Sequence changes in a nanobody against a bacterial carboxymuconolactone decarboxylase-like domain-containing protein

The binder covers a mostly helical surface of its target, a bacterial carboxymuconolactone decarboxylase-like domain-containing protein. Nonpolar side chains lie there among charged ones, and adjoining loops complete the site.

Target sequence: MKKYNPRLQAAIFEVVDNQMSAGDPPETKETFERLLGEGFSKEDVKKLIGQAICVEIYCIGKYREEFDRERYIRNLRNLPKEPEE

Starting nanobody sequence: QVQLVESGGGLVQAGGSLRLSCAVSGRDSSIYGYGWFRQAPGKEREFVAGILLIENKTYVADSAKGRFTISRDNAKNSVYLQMDSLKPEDTALYYCAAGSSLTPRQLRNVGGYDYWGQGTQVTVSS

Structure prediction before any mutation:
Amino acid sequence: MKKYNPRLQAAIFEVVDNQMSAGDPPETKETFERLLGEGFSKEDVKKLIGQAICVEIYCIGKYREEFDRERYIRNLRNLPKEPEE
Amino acid sequence: QVQLVESGGGLVQAGGSLRLSCAVSGRDSSIYGYGWFRQAPGKEREFVAGILLIENKTYVADSAKGRFTISRDNAKNSVYLQMDSLKPEDTALYYCAAGSSLTPRQLRNVGGYDYWGQGTQVTVSS
């Protein structure tokens, strides 16, 4: 997988937006608001949440895993720390 | 290299049910979505149902909502379309597809798919 792809970033931002507007998982909007309060810009917050989504994309593609909601939520709570597999 | 092989099509009376299967062979680490599309003679290929591997969310076209259910068995590397309450308007060649779709918009668009099966015919008689 290429490290950078503008269309991939746009799709990941759409995933973040959809999670927040659906309230599912509720932790996405909670994390967004927390990171804004810590001083990150809106765009940087989406990039940080996008890193947690990228862990799931990587694990699904490389390891043929199912989406792991618990890992995703754990990584969200630990942001801005780099998400872990 | 990925190959998709559909099965389960056939002739059925209106109101009946069919279950389509899509056997997926090979590997591509960039596949994040599967879809079912259909094409009736003289019409464009249209979205029927899809599943995004991100979040395991499923989507069904309005014309099939409440009647069709997409599912996936990761262990068997297979995708299914359960079709209930079939109507003559559902008569079409049904295709399984796989691609790098991450969003519902991409999932509904034929351009979001890199791999396609050859299709299985579903014919619903009145």

Numbering is sequential along each chain and follows no antibody scheme. All structures and outcomes reflect a computational model's view of the interface, not laboratory measurement.

At the start, the binder's CDR1 loop lies along target Ile57, Gly61, Lys62 and Arg64. CDR2 meets target residues including Gln19, Glu56, Ile60 and Phe67, while CDR3 reaches target Ala11, Glu14 and Ile57. Each trial alters the best design so far, the incumbent, and is compared with it.

Carrying Y32W, the binder is predicted to bind far more strongly than the starting design. In CDR1, Tyr32 rests against target Ile57. Tryptophan keeps that contact, reaches target Leu8 and forms a hydrogen bond to the Ile57 backbone. Its larger ring system, with an NH donor, plausibly suits this nonpolar patch. The change is carried forward.

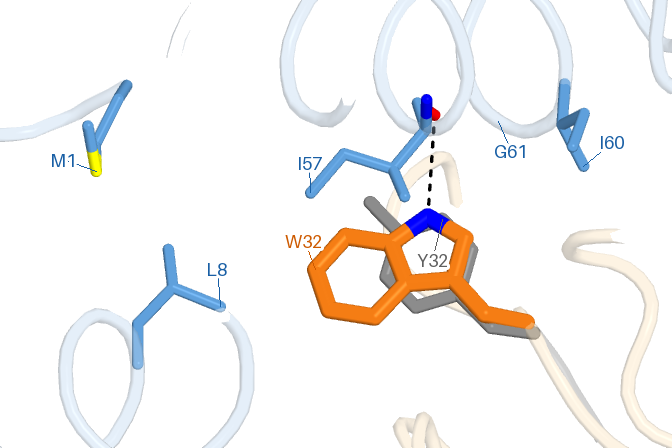
Y32W is shown near target Leu8 and Ile57, with the old side chain gray, the new one orange and target residues blue. Dashes in these pictures mark polar contacts in a single prediction; a bond that most other predictions lack is treated as absent in the text.

The D28Y variant's modelled affinity appears far lower than the incumbent's. Binder Asp28 only grazes target Gly61, whereas tyrosine leans on target Arg64. Binder Ser29 loses target Gly61, and binder Trp32 trades target Leu8 for Ile60, suggesting an unfavorable shift of CDR1.

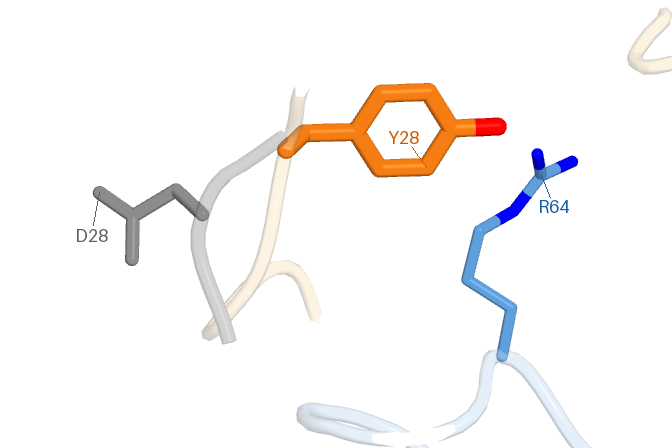
D28Y is shown with target Arg64.

For the binder carrying G26R/L53F, predicted association is strongly disfavored relative to the incumbent. The backbone of binder Gly26 forms a hydrogen bond with target Arg64, but arginine makes no lasting contact. In CDR2, Phe53 touches target Ile60 as leucine does. Binder Trp32 also loses its hydrogen bond, and neither change can be blamed alone.

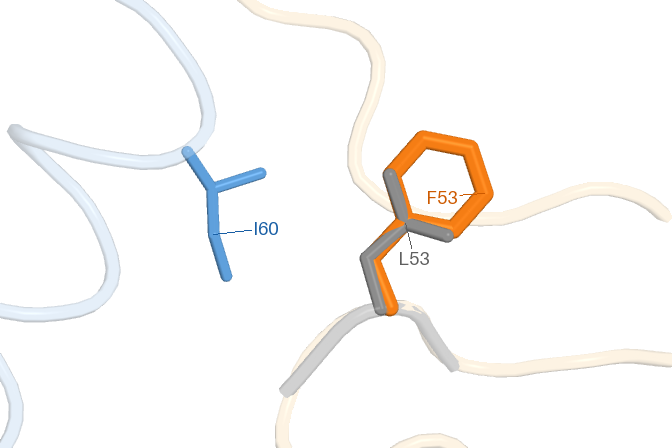
L53F is shown with target Ile60.

For the W32L/R105Y variant, computed affinity stays about level, and the incumbent is retained. Binder Leu32 keeps target Ile57 but lacks the hydrogen bond and the contact with target Leu8. In CDR3, Tyr105 gives up arginine's salt bridge to target Glu14, and the bridge from binder Lys57 to target Asp24 also disappears. Binder Arg27 gains a hydrogen bond to the target Lys62 backbone and binder Ile54 meets target Ile57, which may compensate.

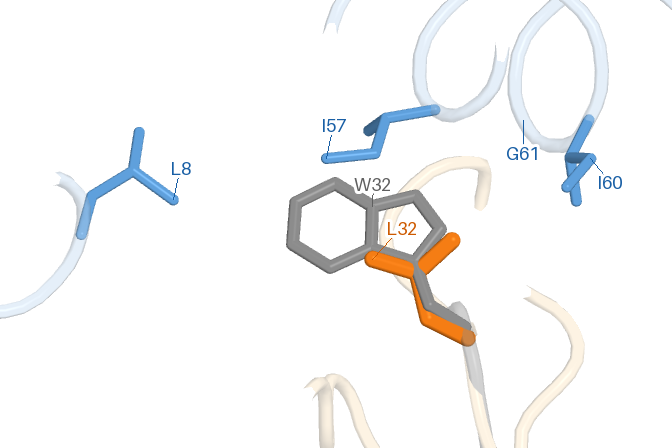
W32L is shown with target Leu8, Ile57, Ile60 and Gly61.

The L102E variant is predicted to be a much weaker binder than the incumbent. In CDR3, Leu102 sits against target Ala11, and with glutamate the binder cannot be placed reliably. The cost of burying a charge on nonpolar surface is a likely reason.

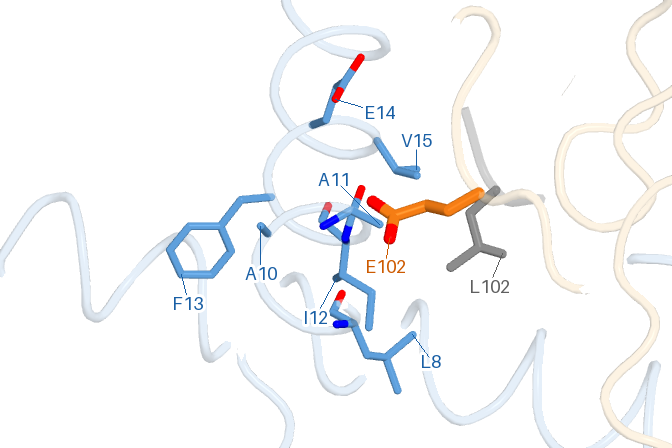
L102E is overlaid on the earlier design's pose, near target Leu8, Ala11 and Glu14.

If D28F is introduced, the expected result is a large impairment of binding. Binder Phe28 exchanges aspartate's light touch on target Gly61 for contact with target Arg64, and binder Ser29 again leaves Gly61. A new salt bridge from binder Arg72 to target Glu66 and a hydrogen bond from binder Asn77 to target Arg64 apparently do not compensate.

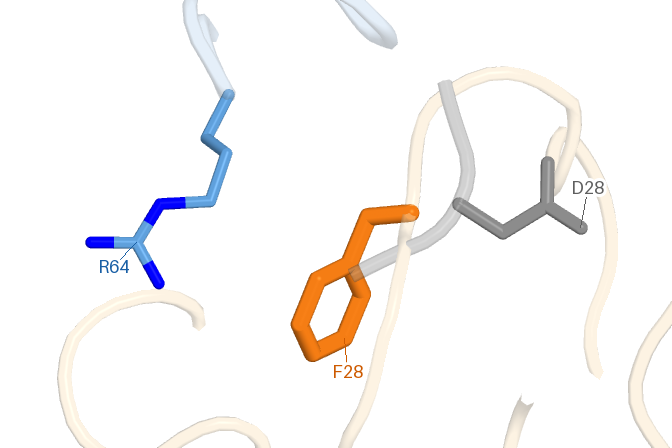
D28F is shown with target Arg64.

Carrying W32F/E55G, the binder is predicted to be far weaker than the incumbent. Binder Phe32 contacts target Ile57, Ile60 and Gly61, but misses Leu8 and has no side-chain hydrogen bond donor. In CDR2, Glu55 forms a hydrogen bond to target Gln19 and lies against target Phe67, while glycine merely brushes Phe67. Either loss could matter.

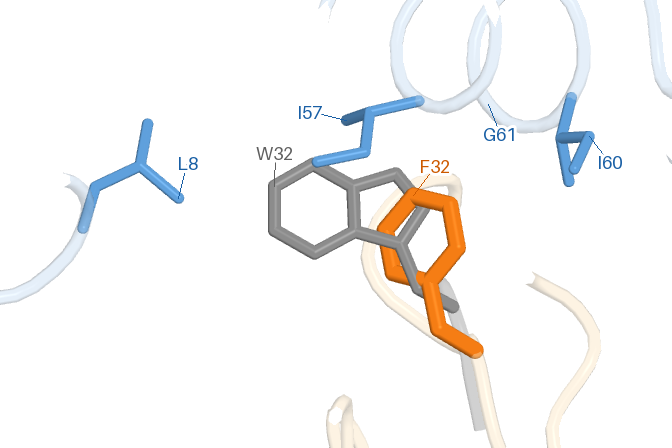
W32F is shown with target Leu8, Ile57, Ile60 and Gly61.

The R27F/L102V variant's computed affinity appears far below the incumbent's. Beforehand, binder Arg27 lies against target Arg64 despite their like charges, and binder Leu102 touches target Ala11. The variant has no dependable placement, so its contacts cannot apportion the loss.

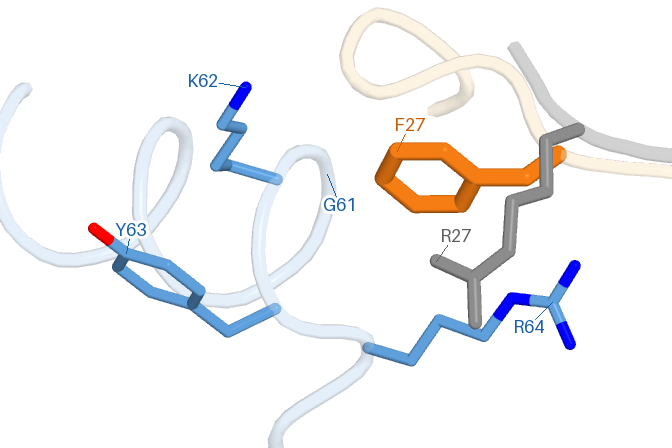
R27F is overlaid on the earlier design's pose, near target Lys62 and Arg64.

For the binder carrying N56Y, modelled association is strongly disfavored relative to the incumbent. In CDR2, Asn56 skims target Glu66 and Phe67, and tyrosine skims only Phe67. These marginal contacts do not explain the result.

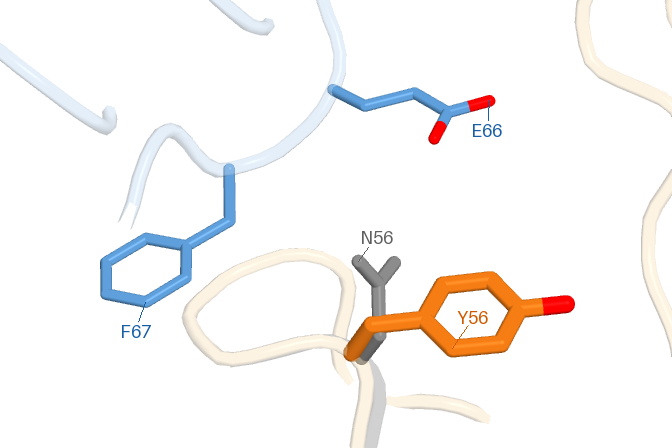
N56Y is shown with target Glu66 and Phe67.

For the L102V variant, predicted affinity falls sharply relative to the incumbent. Binder Leu102 touches target Ala11, but valine leaves the binding arrangement uncertain, even without R27F. Nonpolar character alone seems insufficient, and leucine's reach or shape may be needed.

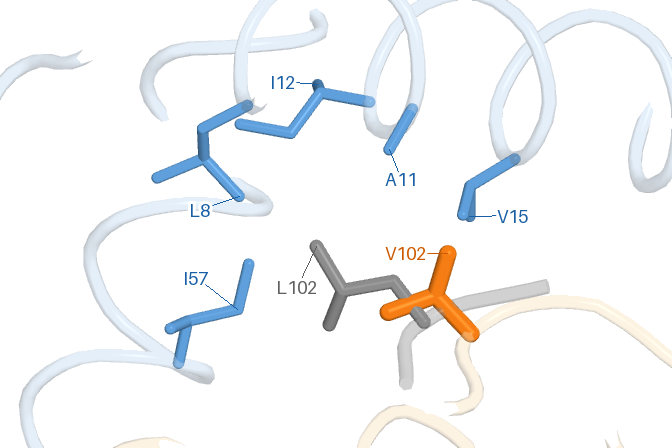
L102V is shown with target Leu8, Ala11 and Ile57.

The R27D variant is modelled as a much weaker binder than the incumbent. Aspartate removes the like-charge pairing of binder Arg27 with target Arg64, but holds no steady contact itself. Although binder Asp28 now forms a salt bridge with that arginine, binder Ser29 and Trp32 lose target Gly61 and Leu8, respectively. The seating of CDR1 may outweigh simple charge matching.

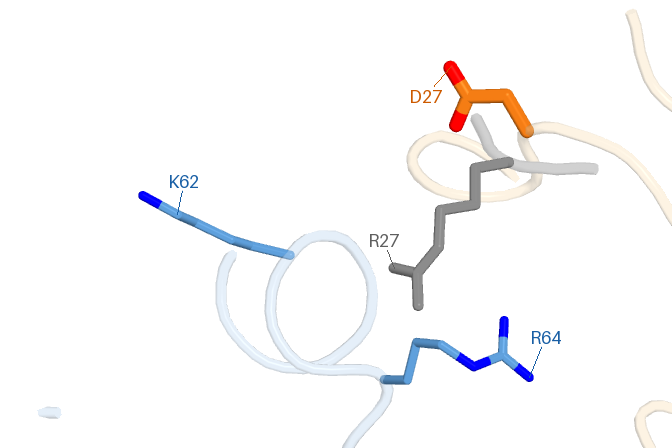
R27D is shown with target Lys62 and Arg64.

If D28R is introduced, binding is expected to suffer greatly. Binder Asp28 hardly touches target Gly61, yet arginine in its place yields no trustworthy arrangement of the complex. Repulsion from target Arg64 may contribute, although uncharged replacements also fare poorly.

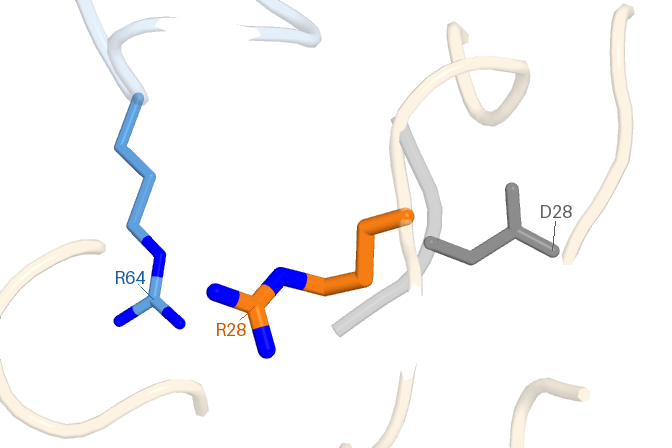
D28R is shown with target Arg64.

Carrying T103Y/R105T, the binder is predicted to be far weaker than the incumbent. In CDR3, Thr103 rests on target Ala11 and Glu14, and Arg105 pairs with that glutamate. The variant cannot be positioned with confidence. Crowding by tyrosine is possible, since the salt bridge is lost without net cost in W32L/R105Y, but T103Y is not tested alone.

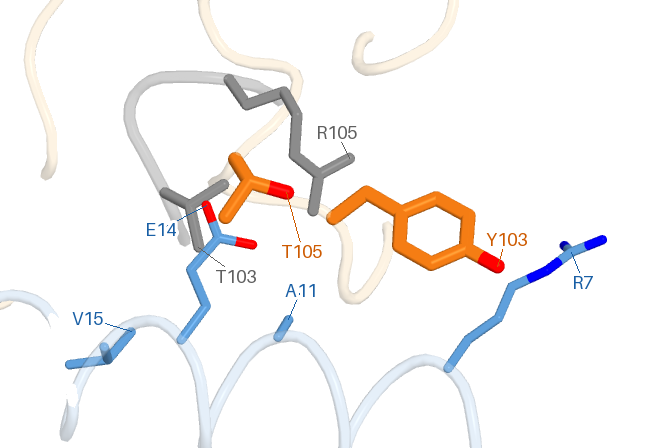
T103Y/R105T is overlaid on the earlier design's pose, near target Ala11 and Glu14.

The D28T variant's modelled affinity appears far lower than the incumbent's. Binder Thr28 turns a faint contact with target Gly61 into a hydrogen bond to its backbone. However, binder Ser29 loses Gly61 and binder Trp32 loses its hydrogen bond. Together, the replacements tried here suggest that aspartate supports the shape of CDR1.

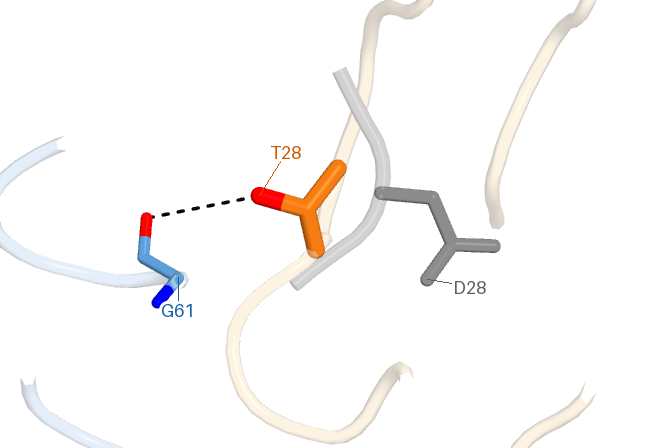
D28T is shown with target Gly61.

For the binder carrying I54M, predicted association is favored over the incumbent. In CDR2, Ile54 contacts target Glu56 and Phe67. Methionine keeps both and adds target Ile53, Ile57 and Tyr72, probably because its longer, flexible chain fits further into this largely nonpolar patch. The change is carried forward.

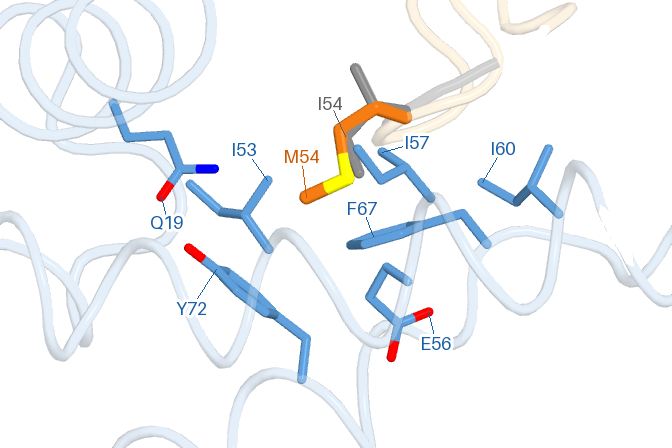
I54M is shown with target Ile53, Glu56, Ile57, Phe67 and Tyr72.

For the S29D/G112E variant, computed affinity rises relative to the incumbent. Binder Asp29 keeps serine's contact with target Gly61 and adds a salt bridge to target Lys62. In CDR3, Glu112 just reaches target Arg7, where glycine has no stable contact. Binder Arg27 settles against target Arg64, while binder Leu102 leaves target Ala11. Both acids may complement positive charges on the target, but their effects are not separated. Both are carried forward.

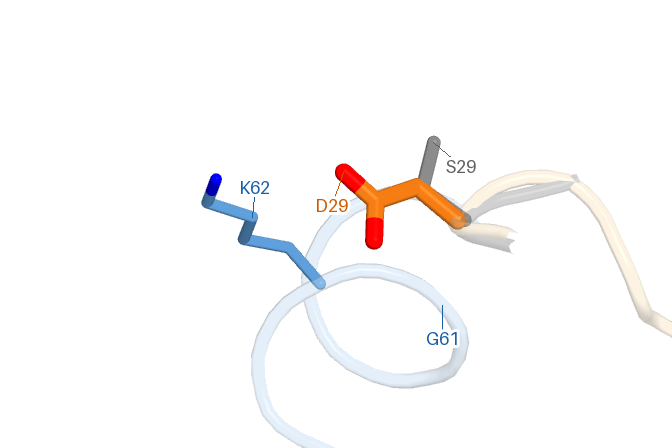
S29D is shown with target Gly61 and Lys62.

The R27K/D28I variant is predicted to be a much weaker binder than the incumbent. Binder Lys27 keeps neither arginine's hydrogen bond to the target Lys62 backbone nor its contact with target Arg64. Binder Ile28 lies against Arg64, whereas aspartate grazes target Gly61. The hydrogen bond of binder Gly26 and the salt bridge of binder Asp29 also vanish, suggesting that the pair unsettles CDR1.

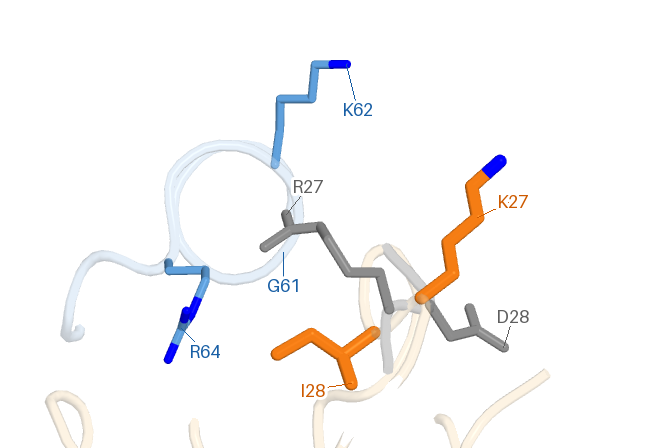
R27K/D28I is shown with target Gly61, Lys62 and Arg64.

The best design overall carries S29D/Y32W/I54M/G112E. Its interface is modelled with confidence, and it is predicted to bind far better than the start.

Final sequence: QVQLVESGGGLVQAGGSLRLSCAVSGRDDSIWGYGWFRQAPGKEREFVAGILLMENKTYVADSAKGRFTISRDNAKNSVYLQMDSLKPEDTALYYCAAGSSLTPRQLRNVGEYDYWGQGTQVTVSS

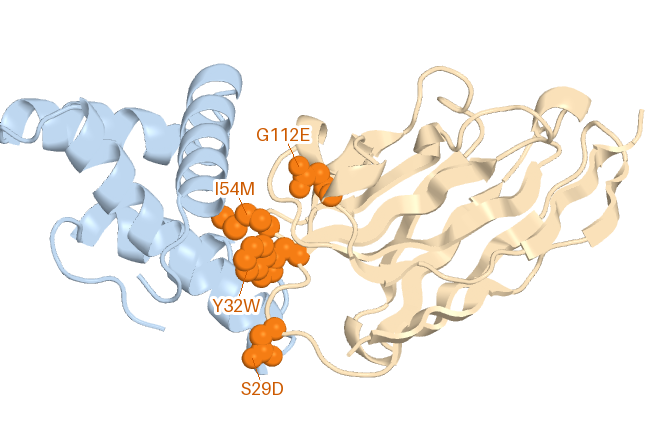
The final complex is shown with the target pale blue, the binder pale orange and side chains differing from the start as orange spheres.

The predictions favor a binder that covers the nonpolar surface around target Ile57, with tryptophan at binder position 32, methionine at 54 and leucine at 102, and with binder Leu53 on target Ile60. Around this core they favor polar partners: binder Asp29 for target Lys62 (introduced together with binder Glu112), binder Glu55 for target Gln19, and binder Thr103 and Arg105 for target Glu14. The binder's Trp32 and Arg105 can be exchanged together for leucine and tyrosine with little predicted effect. The predictions also favor keeping binder Gly26, Arg27, Asp28 and Asn56, although the last two scarcely meet the target. They disfavor an acidic or shorter side chain at binder position 102, aspartate at 27, tyrosine at 56 and every replacement tried at 28, even those that add a contact of their own.